Student: The target is a DUF2622 domain-containing protein from Winslowiella, or possibly one domain of it: MANFTVRIELNQATYDDLERLHDLLLAAGYSNLIEDISGTRFYLPLKEYVLASNSSAQQVLKQVERIAASVRPDPKILVTEAVSRCWLLAER

The starting design is a nanobody: QVQLVESGGGLAKPGGSLRLSCVATGTSIRLYILGWYRQAPGKDRELVAEIAIFDFTNYADSVKGRFTISRDDAKNAVYLQMSDLKSEDTAVYYCNIRRQTRIGGEYVLYDYWGQGTRVTVSS

Predicted structure:
């Protein structure tokens, strides 16, 4: 089980495009919230999502590409397998 | 309201196969993450397999290559094909569906569980 952080940018996206991307990412198990050890949830920065998965980073990249490309062509995507994460973010 | 009914459990010999089914009523499963979990006596419940939109799948390492999760949105059902069964696969298997969504700017988590179906693998 690995923890991934994913950053996604769509070219020339409308507000509706960003809402569709968000809904599809949530439906695929991605979250725009990160949880600390006590269970408190925090909003990630814009364009960032997290996933816990047994998939490889390459598999995560292919999944996110399929989701994002269904909304707008030629998305920019970065997938990072996290060793550790620390943050200063707004509590939900 | 939302109900999940598992079937297909039973007794199998090592190397055998079983197919678990879970039918949901009261909601469409289309945008849910659908999963099978299992709990052996004295152990914590663990993820076996899950499937999301576009048939994206996630498997526990212990079942990769032996188990296949699938879905049929028209029948509102999720399946687990279990092959090459081993004694360590003995457990109660639970169907789960979950969905995080936004309603009026507020995040809501829907999380539903079946009652479980017993799988026993013994020589």
């Amino acid at each position: 089980m690995a923890n991934f952080t994913v950053r996604i940018e769509l070219n020339q996206a409308t507000y509706d495009d960003l809402e569709r991307l968000h809904d599809l990412l949530l439906a695929a198990g991605y979250s725009n919230l990160i949880e600390d050890i006590s269970g408190t949830r925090f909003y990630l920065p814009l364009k960032e999502y997290v996933l816990a998965s047994n998939s490889s980073a390459q598999q995560v990249l292919k999944q996110v590409e399929r989701i994002a490309a269904s909304v707008r062509p030629d998305p920019k995507i970065l997938v990072t397998e996290a060793v550790s994460r620390c943050w200063l973010l707004a509590e939900r | 309201q939302v109900q999940l009914v598992e079937s297909g459990g039973g007794l199998a010999k090592p190397g055998g196969s079983l197919r678990l089914s879970c039918v949901a009523t009261g909601t469409s499963i289309r945008l849910y993450i659908l999963g099978w979990y299992r709990q052996a006596p004295g152990k914590d419940r663990e993820l076996v397999a899950e499937i999301a939109i576009f048939d994206f799948t996630n498997y526990a390492d212990s079942v990769k290559g032996r188990f296949t999760i699938s879905r049929d949105d028209a029948k509102n059902a999720v399946y687990l094909q279990m092959s090459d069964l081993k004694s360590e696969d003995t457990a109660v298997y639970y169907c789960n569906i979950r969905r995080q969504t936004r309603i009026g700017g507020e995040y809501v988590l829907y999380d539903y569980w079946g009652q479980g179906t017993r799988v026993t693998v013994s020589s």

How does it sit on the target?

Tutor: Every structure and binding effect here is computed, not measured. Numbering runs sequentially along each chain, with no antibody scheme.

The binder's CDR2 loop lays Ile53, Phe54 and Phe56 across two helical stretches of the target, one bearing Leu24, Ala27 and Ala28, the other Gln63, Arg66 and Ile67. From CDR1, Leu31 and Ile33 meet target Ala27 and Gly29. In CDR3, Arg102 and Tyr107 rest against target His22, with the tyrosine also reaching nearby strands. This is our initial working design, and each trial is compared with the working design of the moment.

Student: The first trial is I53E. Binder Ile53 lies against target Leu24, Ala27 and Ala28. What happens?

Tutor: The variant is predicted to bind far worse, and it has no reliable pose. Those target side chains are all nonpolar, so a glutamate would probably give up water without finding a partner for its charge.

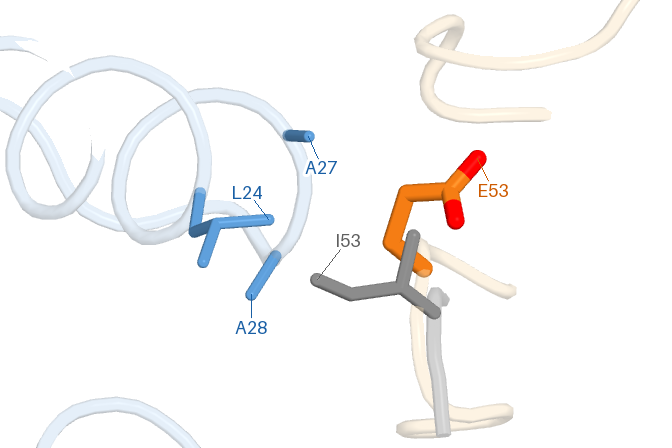
I53E beside target Leu24, Ala27 and Ala28, with the old side chain gray, the new one orange and target residues blue. Here and below, any dashes link polar atoms that lie close in one sampled model; some don't hold up in repeat predictions, and the text doesn't count them.

Student: What about I33M with F56A? Binder Ile33 touches target Gly29, and Phe56 touches target Ala28, Gln63, Arg66 and Ile67.

Tutor: This pair is predicted to bind far worse, with its placement unresolved. Alanine removes a ring that spans both helical stretches, a plausible cause, though the methionine may contribute.

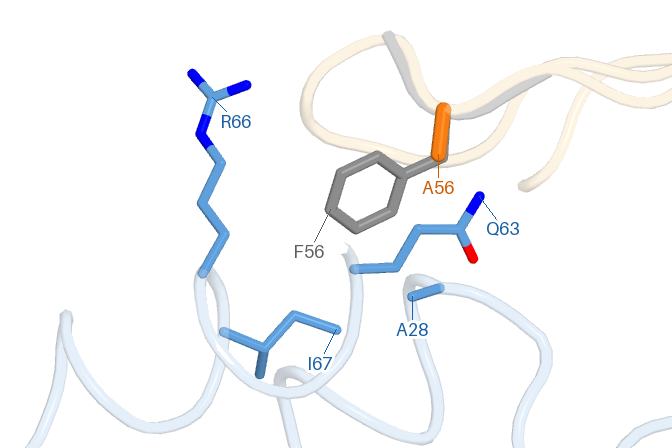
F56A, laid onto the earlier design's pose, with target Ala28, Gln63, Arg66 and Ile67.

Student: And A52S with F54Y? Binder Ala52 meets target Ala28, while Phe54 lies on target Arg66 and Ile67, its backbone hydrogen-bonded to that arginine.

Tutor: They are predicted to bind far worse, and no new contacts can be trusted. Each replacement adds a hydroxyl, which might crowd the interface or be buried without a partner.

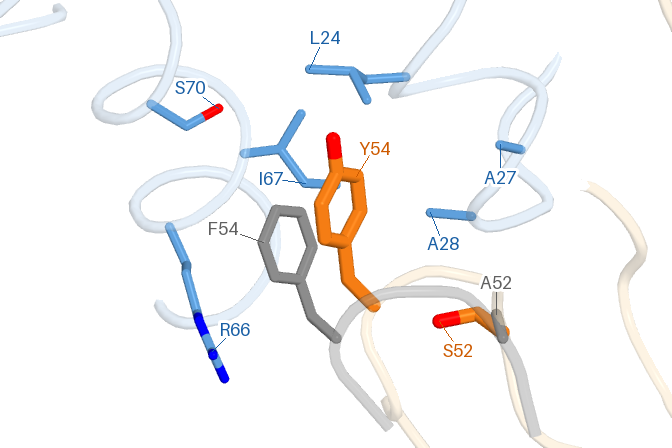
F54Y and A52S, laid onto the earlier design's pose, near target Ala28, Arg66 and Ile67.

Student: Suppose that same phenylalanine, against target Arg66 and Ile67, changes alone, as F54L.

Tutor: Then the design is predicted to bind worse, and its pose is uncertain. Leucine is still hydrophobic, which suggests that the ring's size or flat shape matters.

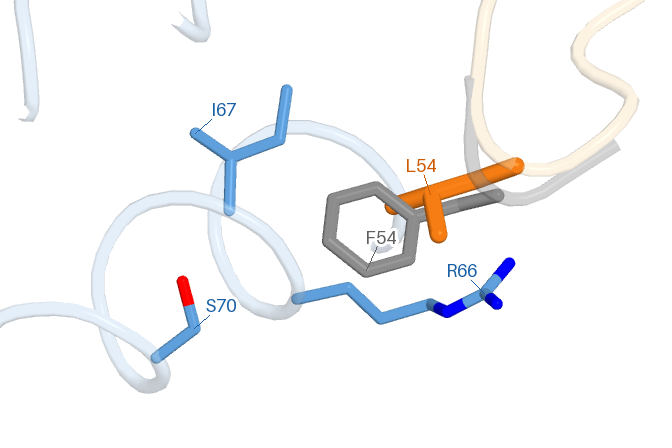
F54L with target Arg66, Ile67 and Ser70.

Student: How do L31F and F56Y fare? Binder Leu31 touches target Ala27, and Phe56 spans target Ala28, Gln63, Arg66 and Ile67.

Tutor: Together they are predicted to bind worse, without a dependable pose. Both side chains grow, so either may be too large for its place.

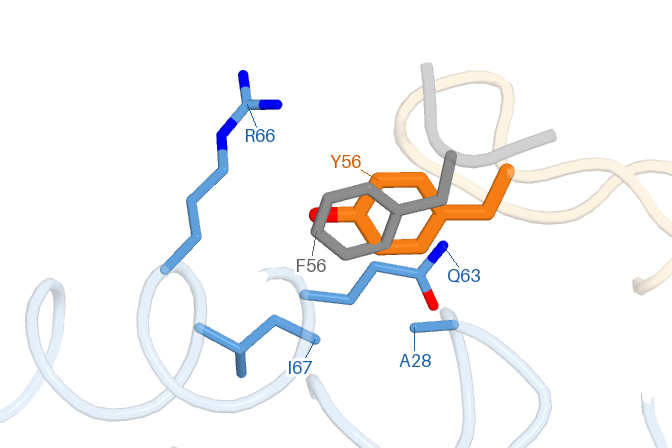
F56Y among target Ala28, Gln63, Arg66 and Ile67.

Student: In CDR3, Tyr107 contacts target His22, Leu33 and Tyr43 and hydrogen-bonds to target Asn32. What does Y107G do?

Tutor: It is predicted to bind worse, and where it sits is unclear. Glycine offers neither ring nor hydroxyl and may loosen the loop, any of which could account for the loss.

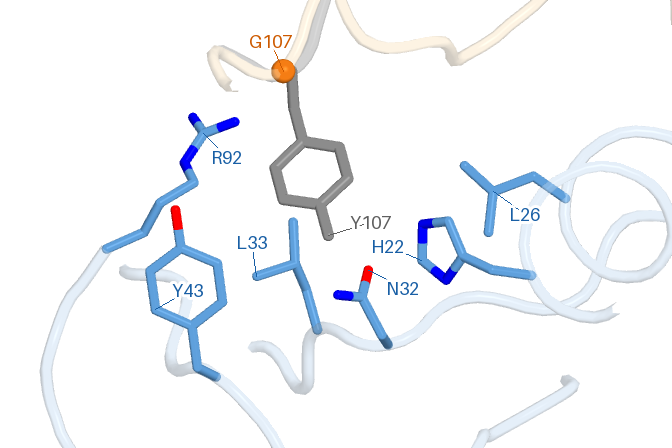
Y107G with target His22, Asn32, Leu33 and Tyr43.

Student: Binder Tyr59 makes a hydrogen bond from its backbone to target Asn54. What about Y59L?

Tutor: Predicted binding is about the same, so the starting sequence remains the working design. Leu59 keeps that bond, presumably because a backbone contact depends little on the side chain.

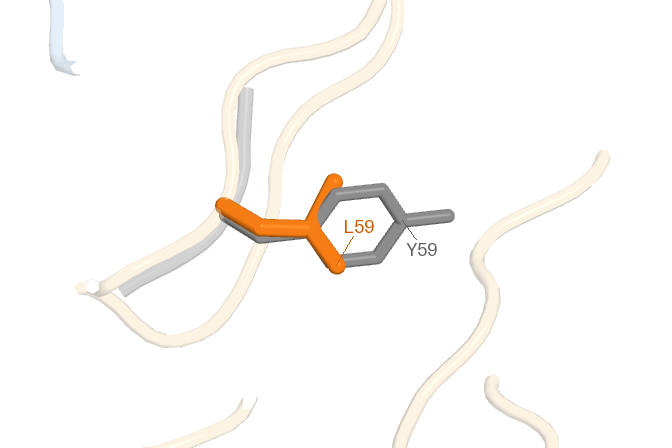
Y59L, with no target residue near enough to be drawn.

Student: Next come R102S and I103R. Binder Arg102 rests on target His22, and Ile103 has no steady contact.

Tutor: This variant is predicted to bind better, and both replacements enter the working design. Arg103 forms a salt bridge with target Asp23, while Ser102 only grazes target His22 and Leu26. Moving the positive charge along by one position probably brings it within reach of the acidic side of that helix, although the serine's share cannot be separated.

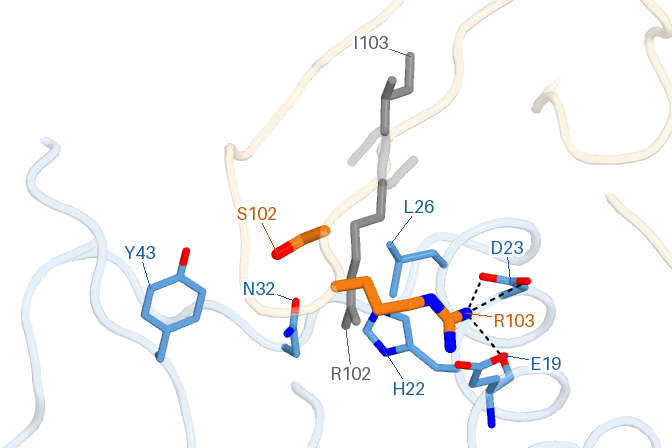
R102S and I103R near target Glu19, His22, Asp23 and Leu26.

Student: What of R30H with I33F? Binder Arg30 has no lasting contact, and Ile33 now just brushes target Ala27, Ala28 and Gly29.

Tutor: The pair is predicted to bind far worse and cannot be placed with confidence. Such light contacts do not explain so large a drop. The ring may not fit, or either replacement may reshape CDR1.

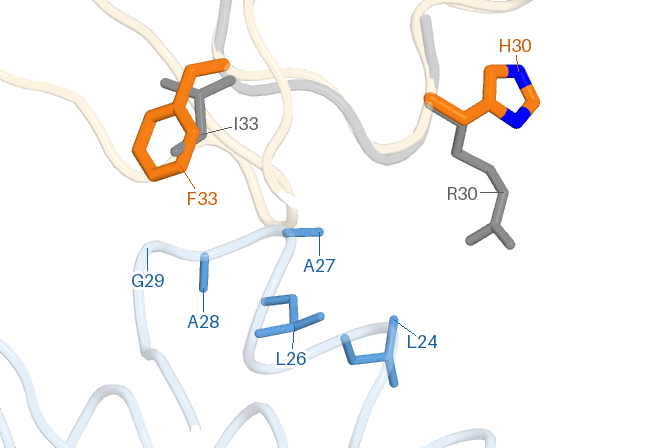
I33F and R30H with target Ala27, Ala28 and Gly29.

Student: And Q100L with R103F? Binder Gln100 skims target Leu26, and Arg103 pairs with target Asp23.

Tutor: That design is predicted to bind worse. Leu100 still only skims target Leu26, and Phe103 finds no steady partner. Losing the salt bridge is the likeliest reason, though neither replacement is tested alone.

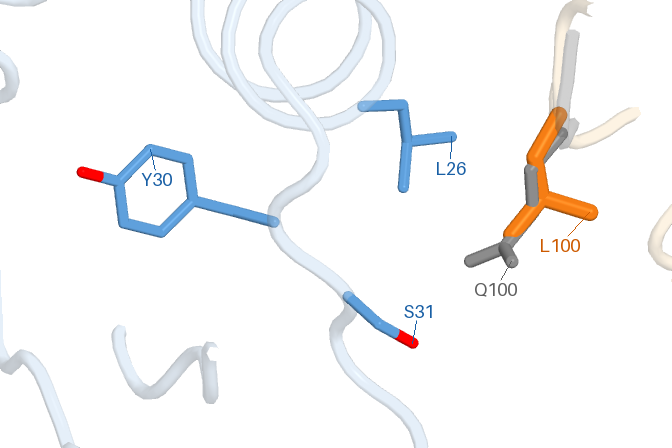
Q100L near target Leu26, Tyr30 and Ser31.

Student: Take F54Y with F56E. Both binder rings lie against target Arg66 and Ile67, and Phe56 also meets target Ala28 and Gln63.

Tutor: The result is predicted to bind far worse, with no trustworthy pose. A glutamate near target Arg66 might seem attractive, but any charge pairing apparently fails to make up for altering both rings.

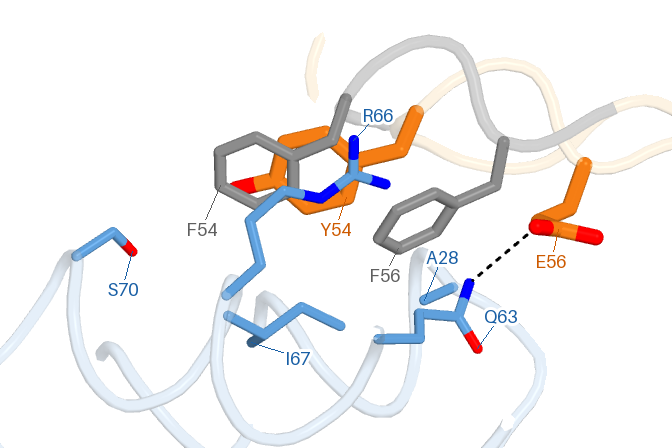
F56E and F54Y with target Ala28, Gln63, Arg66, Ile67 and Ser70.

Student: What if F56Y comes with T101G? Binder Phe56 has those same contacts, and Thr101 lightly touches target Leu26.

Tutor: This combination is predicted to bind far worse, and its contacts are unresolved. Both variants carrying Tyr56 lose ground, hinting that the hydroxyl is unwelcome, but each has a second replacement. Here glycine may also make CDR3 too flexible.

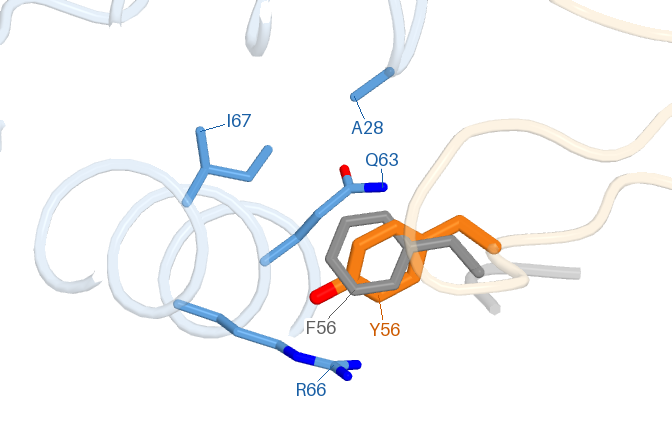
F56Y beside target Ala28, Gln63, Arg66 and Ile67.

Student: Binder Leu31 sits against target Ala27. How does L31M do?

Tutor: It is predicted to bind better, and it joins Ser102 and Arg103 in the working design. Met31 keeps the contact with target Ala27 and also reaches target Asp23 and Leu24. Its longer, unbranched chain probably follows the helix surface more closely than a branched leucine can. As a lone replacement, it can take the credit.

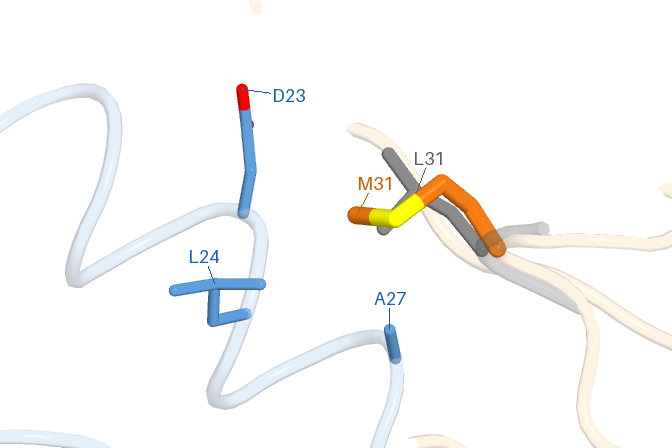
L31M with target Asp23, Leu24 and Ala27.

Student: What about F56L with R103S? Binder Phe56 covers target Ala28, Gln63, Arg66 and Ile67, and Arg103 has its salt bridge to target Asp23.

Tutor: They are predicted to bind far worse, leaving no reliable pose. Removing both the ring and the charge probably weakens two separate parts of the interface at once.

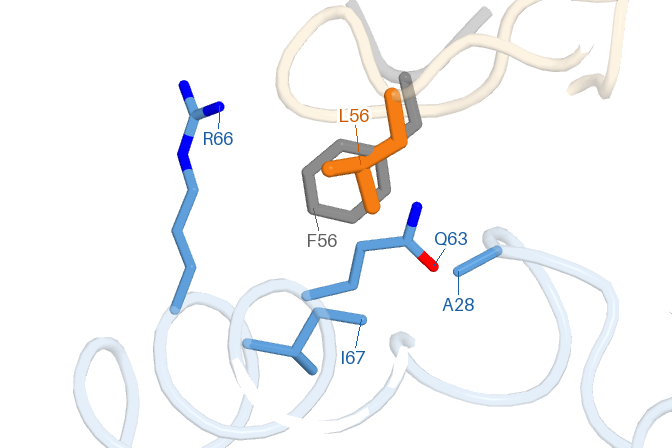
F56L among target Ala28, Gln63, Arg66 and Ile67.

Student: And F56Q by itself, replacing the ring on that same patch?

Tutor: It is predicted to bind far worse, with its position on the target uncertain. This isolates binder position 56: a flexible, polar amide seems a poor substitute for a broad nonpolar face.

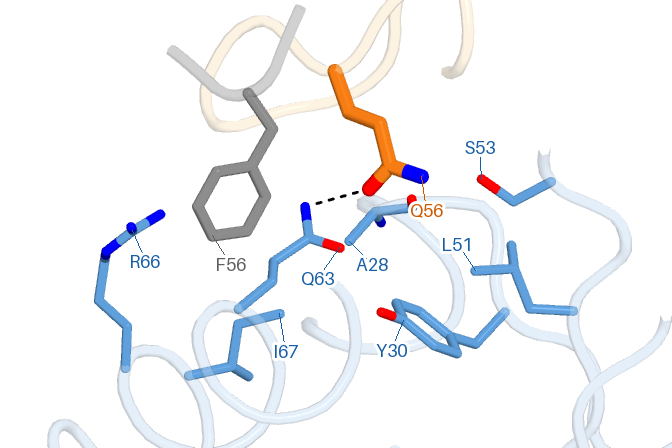
F56Q with surrounding target residues, including Ala28, Gln63, Arg66 and Ile67.

Student: Another trial combines F56N with S102F. Binder Phe56 sits as before, and Ser102 now hydrogen-bonds to target His22.

Tutor: This one is predicted to bind worse. The pose shifts, with Asn56 hydrogen-bonding to target Gln63 and the backbone of target Ala28, and Phe102 leaning on target His22. Binder Ile53 gains a backbone-to-backbone hydrogen bond with target Ala27, while binder Phe54 and Gln100 settle against target Ala28 and Leu26, respectively. The new contacts apparently do not repay the loss of the original ring and the serine's bond.

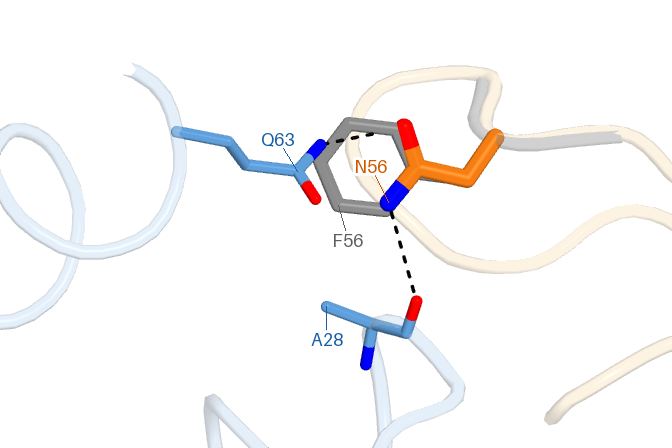
F56N with target Ala28 and Gln63, the old binder laid onto the new pose.

Student: Binder Gly105 makes only glancing contact with target Tyr43. What does G105S do?

Tutor: Predicted binding is essentially unchanged, and the working design keeps glycine. Ser105 hydrogen-bonds to target Tyr43 through its backbone, so the added side chain probably contributes little.

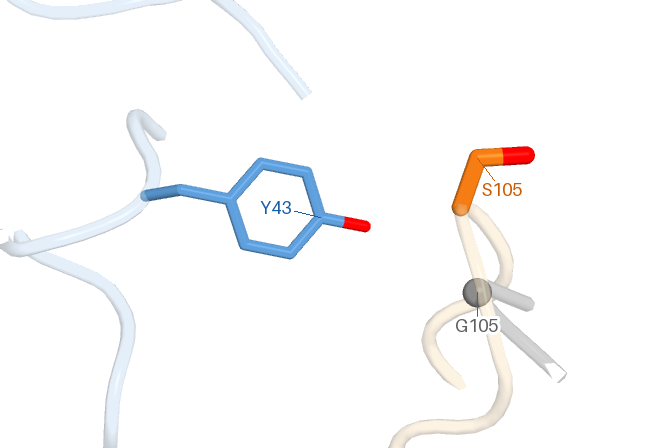
G105S beside target Tyr43.

Student: How about Q100V with T101R? Both binder residues, Gln100 and Thr101, brush target Leu26, and the glutamine also grazes target Ser31.

Tutor: The pair is predicted to bind better and is carried into the working design. Val100 and Arg101 still only brush target Leu26, so their own contacts do not explain it. Next door, binder Ser102 trades its side-chain hydrogen bond to target His22 for a backbone one, and bonds to target Asn32 through both backbone and side chain. One or both replacements may favor a loop shape that seats the serine better.

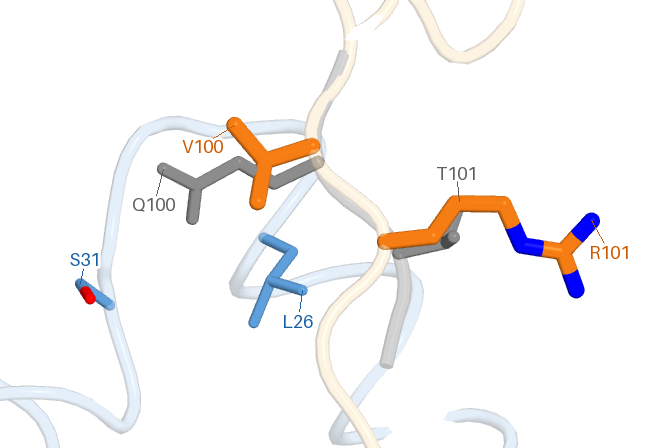
Q100V and T101R near target Leu26 and Ser31.

Student: What happens with S102I and E106V? Binder Ser102 has those bonds to target His22 and Asn32, and Glu106 lightly touches target Tyr43.

Tutor: The variant is predicted to bind far worse. Ile102 hardly reaches target His22 and Asn32, and Val106 has no steady contact. Elsewhere, binder Met31, Phe54 and Arg103 lose their packing against target Leu24, Ser70 and Glu19, respectively. A bulky residue without a hydroxyl may lift the loop and disturb the wider interface, though the valine could share the blame.

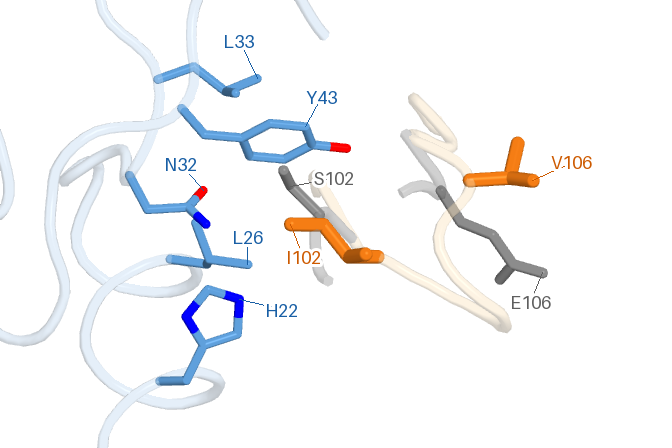
S102I and E106V with target His22, Asn32 and Tyr43.

Student: Which design comes out best overall?

Tutor: The one carrying L31M, Q100V, T101R, R102S and I103R. It is predicted to bind far better than the start, with moderate confidence in its modelled interface. Its sequence is: QVQLVESGGGLAKPGGSLRLSCVATGTSIRMYILGWYRQAPGKDRELVAEIAIFDFTNYADSVKGRFTISRDDAKNAVYLQMSDLKSEDTAVYYCNIRRVRSRGGEYVLYDYWGQGTRVTVSS

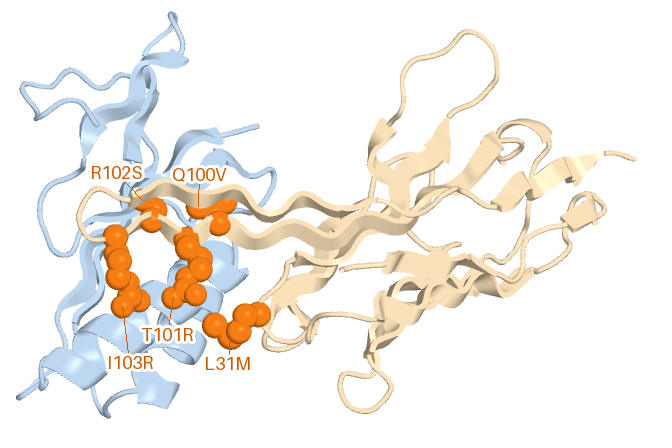
The whole final complex, with the target pale blue, the binder pale orange and the side chains that differ from the start as orange spheres.

Student: So what does this target want from a binder?

Tutor: The predictions favor nonpolar side chains across the target's helices. That means binder Ile53 on target Leu24, Ala27 and Ala28, a flexible Met31 beside it, and phenylalanines at binder positions 54 and 56 against target Arg66 and Ile67.

In CDR3, they favor a small hydrogen-bonding residue at 102 for target His22 and Asn32, and a positive charge at 103, where arginine ends up forming salt bridges with target Glu19 and Asp23. Val100 and Arg101 may support that arrangement, though all four preferences rest on paired replacements. They also favor keeping binder Tyr107, which in the final model lies against target Leu33, Arg41 and Arg92.

On the binder, the predictions argue against a negative charge at 53, replacing either phenylalanine, or cutting 107 down to glycine. Less certainly, they also disfavor replacing Ile33, adding bulk at 102 and removing the charge at 103.